# Substitutions in a minibinder for a YbjN domain-containing protein

The target is a YbjN domain-containing protein from Chloroflexota.

Target sequence: MRSMFEAATQFLVDDGWPVKRIEETNSLHMLFKGENGVWTCIAHALEERRSLLFYSVCPIEIPPEQYGEVMEFITHANYGMLNGAFEFDLSDGDLRYRTALTVPDADPTPKSLQFIIYDNVTTMDLYLPGLYAVASGETDALHAIDMVERHLADTDDT

Starting binder: MKRKKRSIEELLEIIANGPPGDPEADRALGELIAEVFGIEDYPEDWTAEDFETADYFEQLAELLRSGDLTIAEAMAILKPPKRLQ

Computed backbone of the complex, before any changes:
């Protein structure tokens, strides 16, 4: 049976992602270019749990005075998320979007890995304009979430 | 011994402003890899993992040249990873 780390590595390499292995944390670091920015992605394997955690790391350096508005923004964004959540470390401003896959009795399939990885980067890409607007102080959390989620409604046709 | 160690920011500037195939940009990239991950400049006997690591840094270099990353954004990306779980 393949390890979660090996399965994730094989999928990412086959899909054309340049990867950097971080052995001490059983993880892979990558860069992703979306429509709205470039950011670090991390694939973290928890072998005993048979889990892969995938993270998009928010590229914005959030000023501490804006942490409150960013917390409100991600609280709105997270409500109703099917597959992941934004996680915000208030001690240092680290903001990530996390998805996960757990496969207790089997190898993860390429389709399952594709789904949690691309759902992740697509979601970060979609919310980045709102995160920039809130972090800069240009827009409050409620207006920023309305702007971003109006776009989601636009892609939800027939 | 006096080796003038270029800062990460200086290396990124050389990489970002160099033309494709620029030997100075290639040297700066090798120095960046060594500084951030403790790997020597491009050794003749690189493993597959070393080439993967080099591909990651080549992607970073391309993003800098295209203007898709700023120097400040690249500096943030290169910070040591936070411990997970």
């Amino acid at each position: 049976m393949r390890s979660m780390f090996e399965a994730a590595t094989q999928f990412l390499v086959d899909d054309g992602w340049p990867v950097k292995r971080i052995e001490e944390t059983n993880s892979l670091h990558m860069l992703f270019k979306g429509e709205n920015g470039v950011w670090t992605c991390i694939a973290h394997a928890l072998e005993e749990r048979r889990s892969l955690l995938f993270y998009s790391v928010c590229p914005i350096e959030i000023p501490p005075e804006q942490y409150g508005e960013v917390m409100e923004f991600i609280t709105h964004a997270n409500y109703g998320m099917l597959n992941g959540a934004f996680e915000f470390d208030l001690s240092d401003g680290d903001l990530r979007y996390r998805t996960a896959l757990t496969v207790p009795d089997a190898d993860p399939t390429p389709k399952s890995l594709q789904f949690i990885i691309y759902d992740n980067v697509t979601t970060m890409d979609l919310y980045l304009p709102g995160l920039y607007a809130v972090a800069s102080g240009e827009t409050d959390a409620l207006h920023a979430i309305d702007m971003v989620e109006r776009h989601l409604a636009d892609t939800d046709d027939t | 011994m006096k080796r003038k160690k270029r800062s990460i920011e200086e290396l990124l500037e050389i990489i970002a402003n160099g033309p494709p195939g620029d030997p100075e940009a290639d040297r700066a990239l090798g120095e960046l890899i060594a500084e951030v991950f403790g790997i020597e400049d491009y050794p003749e006997d690189w493993t597959a993992e070393d080439f993967e690591t080099a591909d990651y840094f080549e992607q970073l270099a391309e993003l800098l040249r295209s203007g898709d990353l700023t120097i400040a954004e690249a500096m943030a990306i290169l910070k040591p990873p936070k411990r997970l779980q």

Every structure here is computed, and every effect rests on a prediction model's score for the interface, not on measurement.

## Round 1: isoleucine in place of Gln59

What happens with isoleucine in place of Gln59, in the binder's third helix?

Prediction: The variant is far inferior by the score. Gln59 lies against the target's Pro18 and Leu31 and hydrogen-bonds to the Leu31 backbone. Isoleucine's side chain cannot make that bond, which may be why the model finds no reliable placement for the binder.

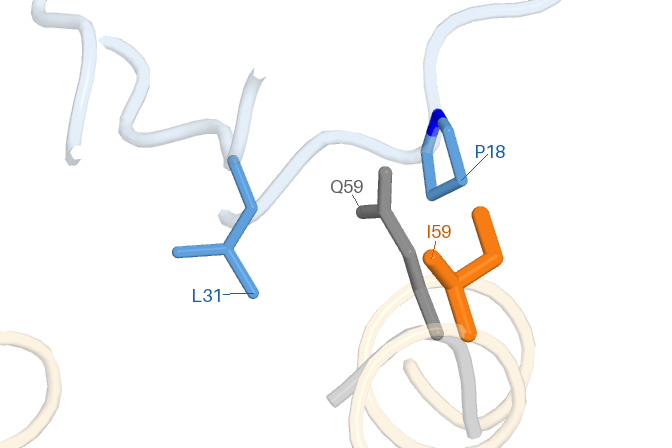
Isoleucine in place of Gln59, overlaid on the parent's pose near Pro18 and Leu31, with the old side chain gray, the new one orange and target residues blue. Throughout, dashed lines are the polar contacts of just the one model drawn; a bond that most other predictions lack is treated as absent in the text.

## Round 2: serine in place of Glu49

How does serine in place of Glu49, in a binder loop, compare?

Prediction: The substitution is predicted to be harmless, and the parent stays. Glu49 touches the target's Arg21 but sits near the like-charged Glu23; serine makes no lasting contact. The binder's Glu52 also loses its hold on Val19 and Arg21, while its Asp55 gains Pro18. These changes may cancel out.

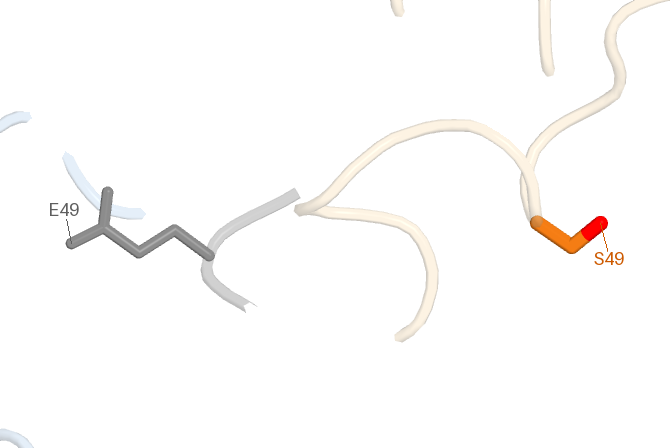
Serine in place of Glu49, with the old binder overlaid on the new pose.

## Round 3: leucine in place of Glu52

What does leucine in place of the binder's loop residue Glu52 do?

Prediction: The modelled interaction gets much weaker. Glu52 touches the target's Val19 and forms a salt bridge with Arg21. Leucine keeps Val19 and adds Val13, but cannot pair with a charge. Yet round 2 loses the same bridge without penalty, so the contacts do not fully explain the drop.

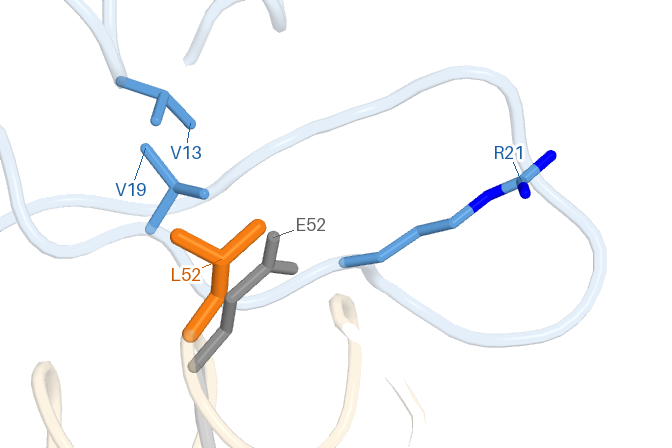
Leucine in place of Glu52, with target Val13, Val19 and Arg21.

## Round 4: leucine in place of Phe37

In the binder's second helix, what follows from leucine in place of Phe37?

Prediction: This design is superior by the score and becomes the parent. Neither side chain touches the target consistently, so contacts offer no explanation. The smaller, still hydrophobic leucine might alter how the binder's own helices fit together.

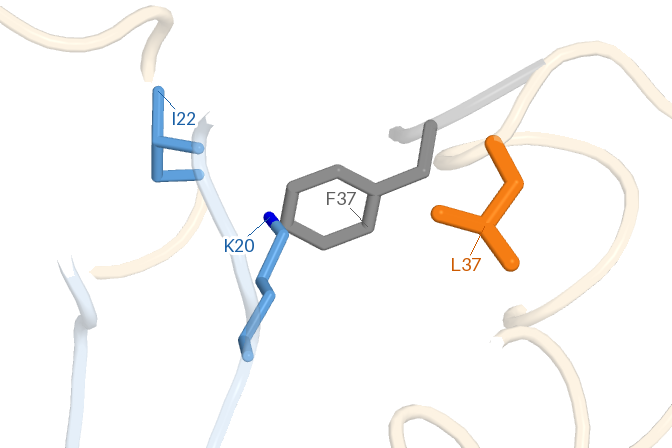
Leucine in place of Phe37, with target Lys20 and Ile22.

## Round 5: tyrosine in place of Asp68

How does the binder fare with tyrosine in place of Asp68, in a loop?

Prediction: The substitution is predicted to be harmful, so it is dropped. Both residues rest against the target's Lys33, but only aspartate forms a salt bridge with it. The negative charge seems to matter more than a large ring.

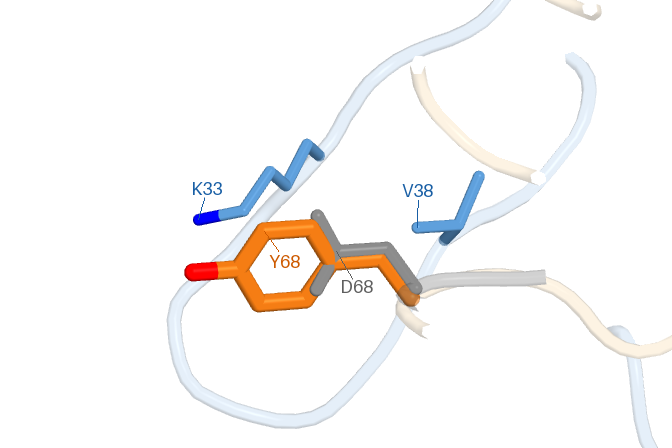
Tyrosine in place of Asp68, with target Lys33 and Val38.

## Round 6: threonine in place of Ser7

What about threonine in place of Ser7, in a loop near the binder's N-terminus?

Prediction: By the score it is level with the parent, which stays. Neither residue has a stable target contact, so the extra methyl group probably has little to act on.

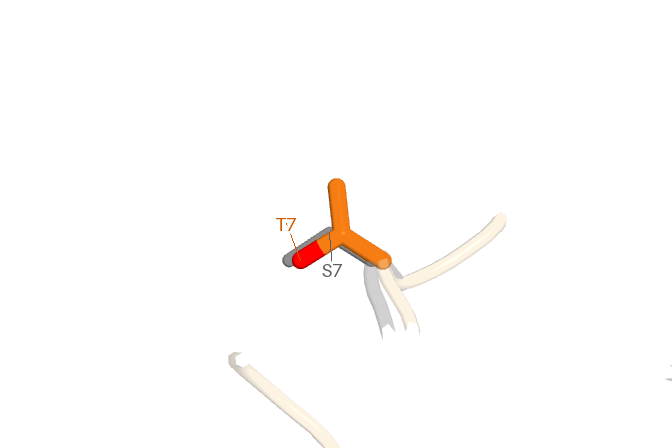
Threonine in place of Ser7, with no target residue near enough to show.

## Round 7: glutamate in place of Asp55

What comes of glutamate in place of Asp55, in the binder's third helix?

Prediction: The modelled interaction is essentially unchanged, and Asp55 remains. Both acids only graze the target's Pro18. The longer side chain carries the same charge and finds no new partner.

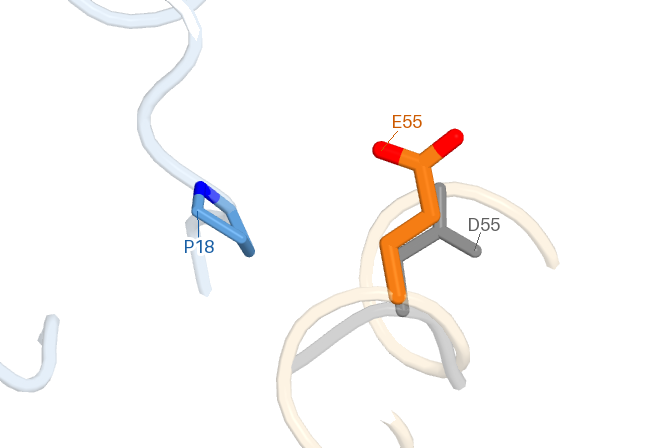
Glutamate in place of Asp55, with target Pro18.

## Round 8: asparagine in place of Val36

How does asparagine in place of Val36, in the binder's second helix, turn out?

Prediction: It is predicted to be harmless, but is not kept. Valine makes no regular target contact, and the polar asparagine just brushes the target's Lys20, apparently too lightly to matter.

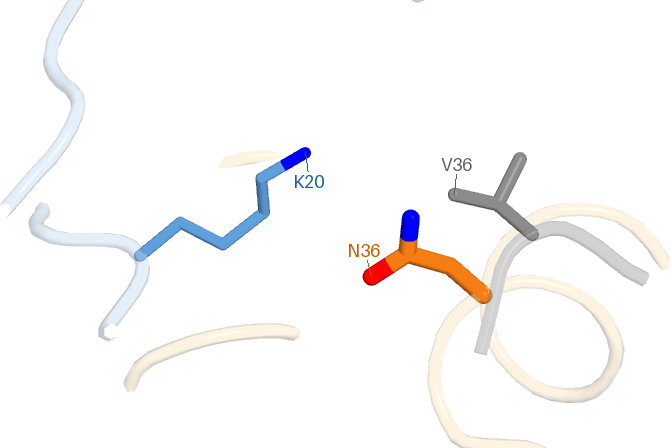
Asparagine in place of Val36, with target Lys20.

## Round 9: alanine in place of Val36

And alanine in place of the same Val36?

Prediction: The variant is neither superior nor inferior by the score, so valine stays. Like valine, alanine forms no lasting contact with the target. Three different side chains perform alike, suggesting that the interface asks little of this position.

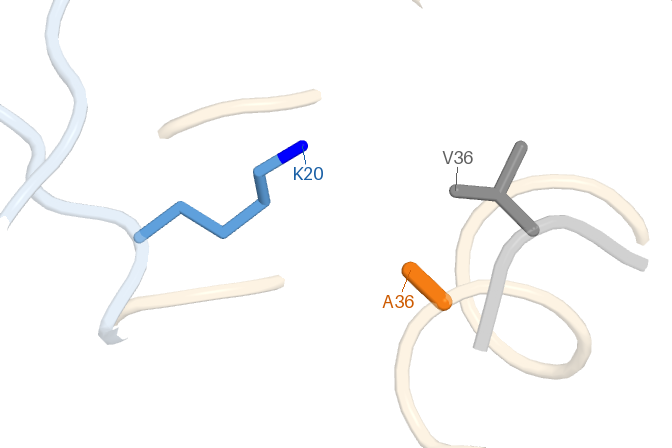
Alanine in place of Val36, with target Lys20.

## Round 10: glutamate in place of Tyr56

What is the effect of glutamate in place of Tyr56, in the binder's third helix?

Prediction: The substitution is predicted to be very harmful and is discarded. Tyr56 lies across the target's Lys20, His29, Met30 and Leu31; with glutamate, the model cannot position the binder with confidence. A charged side chain probably cannot replace the broad ring covering these strand residues, even with a lysine nearby.

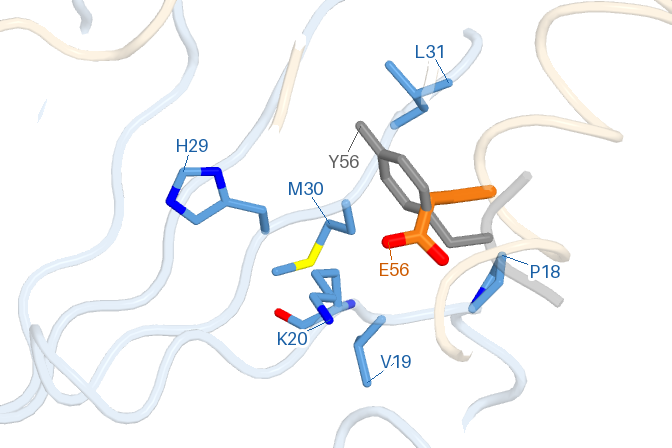
Glutamate in place of Tyr56, with target residues including Lys20, His29, Met30 and Leu31.

## Round 11: valine in place of Leu60

One turn along that helix, what does valine in place of Leu60 do?

Prediction: The modelled interaction gets weaker, and the parent stands. Leu60 nestles against the target's Leu31, which the shorter valine hardly reaches. The binder's Leu63 also loses contact with the target's Lys33. Hydrophobicity apparently needs the right fit to be useful here.

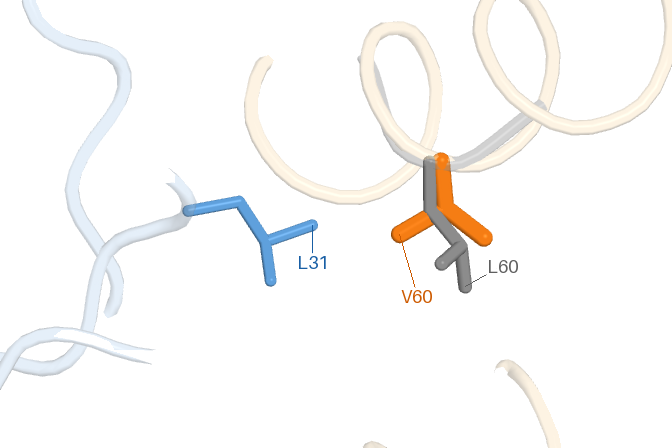
Valine in place of Leu60, with target Leu31.

## Round 12: aspartate in place of Thr53

What happens with aspartate in place of Thr53, in the loop before the binder's third helix?

Prediction: The modelled interaction gets stronger, and this design is the new parent. Threonine touches only the target's Lys20. Aspartate keeps that contact, adds Val19, and makes both a salt bridge with Arg21 and a hydrogen bond to its backbone.

The binder's Glu49 and Glu52 let go of Arg21, Glu49 no longer sits close to the target's Glu23, and binder residues Asp55 and Tyr56 settle onto Pro18. Position 53 seems the better place from which to pair an acid with Arg21.

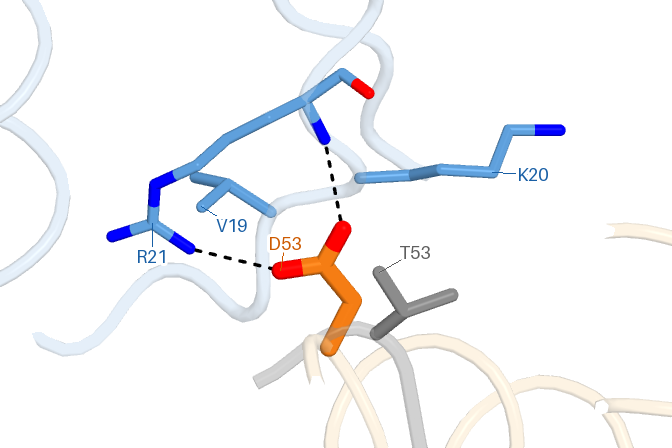
Aspartate in place of Thr53, with target Val19, Lys20 and Arg21.

## Round 13: glutamate in place of Ala72

In the binder's fourth helix, what does glutamate in place of Ala72 bring?

Prediction: The substitution is predicted to be neutral and is not carried forward. Neither residue engages the target steadily, so the added charge appears to have no partner there.

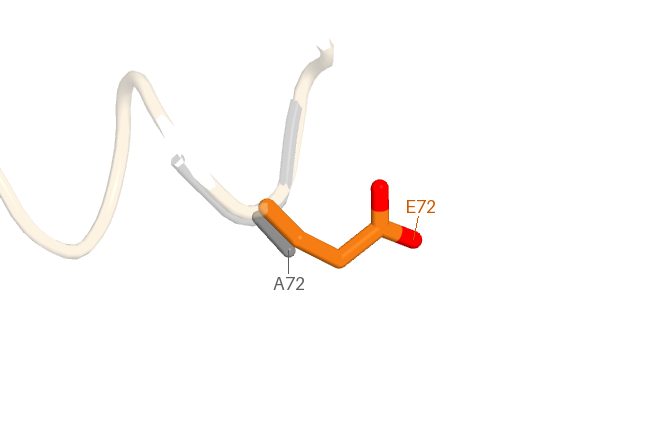
Glutamate in place of Ala72, with no target residue near enough to show.

## Round 14: phenylalanine in place of Leu60

How does phenylalanine in place of the binder's Leu60 compare?

Prediction: It is inferior by the score, and leucine stays. Both side chains lie against the target's Leu31, so no lost contact accounts for the result. Since the smaller valine also does worse, leucine's particular size and shape probably suit this spot.

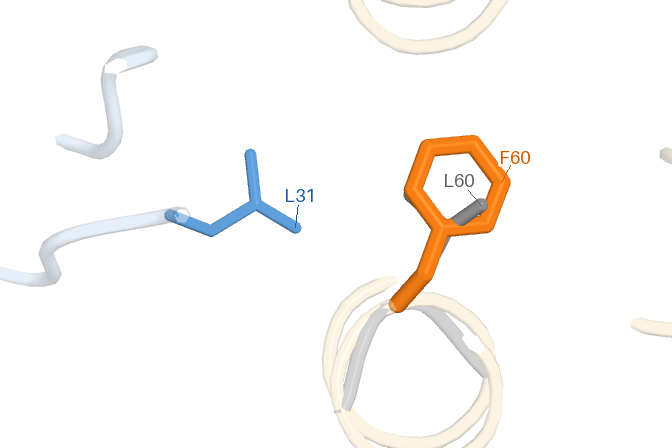
Phenylalanine in place of Leu60, with target Leu31.

## Round 15: glycine in place of Asp53

What follows from glycine in place of the binder's Asp53?

Prediction: The modelled interaction gets far weaker, so aspartate is retained. Glycine only skims the target's Val19, giving up the Lys20 contact and both bonds to Arg21. The binder's Leu63 regains Lys33, evidently too little to compensate. Aspartate outdoes both threonine and glycine, which points to its pairing with Arg21, though glycine may also loosen the loop.

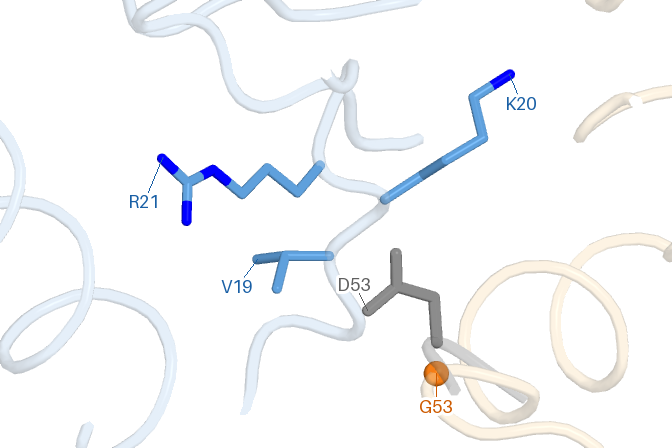
Glycine in place of Asp53, with target Val19, Lys20 and Arg21.

## The final design

The best design comes from round 12 and carries leucine in place of Phe37 and aspartate in place of Thr53. It is far superior to the starting binder by the score, and its interface is modelled with confidence.

Final binder: MKRKKRSIEELLEIIANGPPGDPEADRALGELIAEVLGIEDYPEDWTAEDFEDADYFEQLAELLRSGDLTIAEAMAILKPPKRLQ

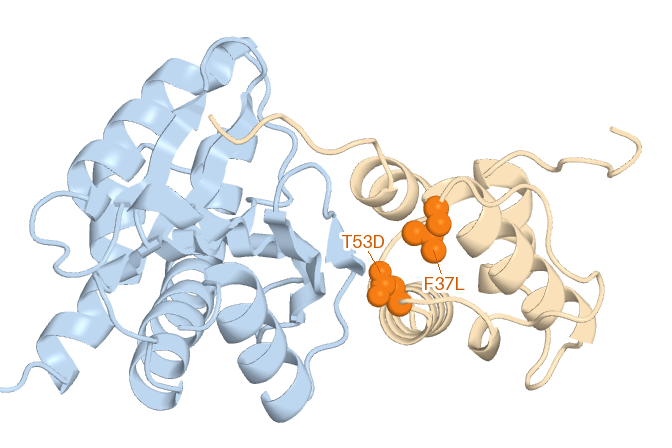
The whole final complex, with the target pale blue, the binder pale orange and the side chains that differ from the start as orange spheres.

## What the target wants

The predictions favor a hydrophobic center on the target's strands, around Leu31. On the binder, that means tyrosine's broad ring at 56 and leucine at 60, with glutamine at 59 to hydrogen-bond to the Leu31 backbone. Binder residues Phe57, Leu63, Leu69 and Ile77 add contacts with Lys20, Leu31 and Val38, although none is tested by substitution.

Around this center, the predictions favor acids paired with the target's positive charges: Asp53 with Arg21, and Asp68 with Lys33. Leucine is preferred to phenylalanine at binder position 37, for reasons the contacts do not reveal, while positions 7, 36, 49, 55 and 72 tolerate the substitutions tried.

The changes to avoid, by these predictions, are removing the acid at 53 or 68, shrinking or enlarging Leu60, and placing leucine at 52, glutamate at 56 or isoleucine at 59.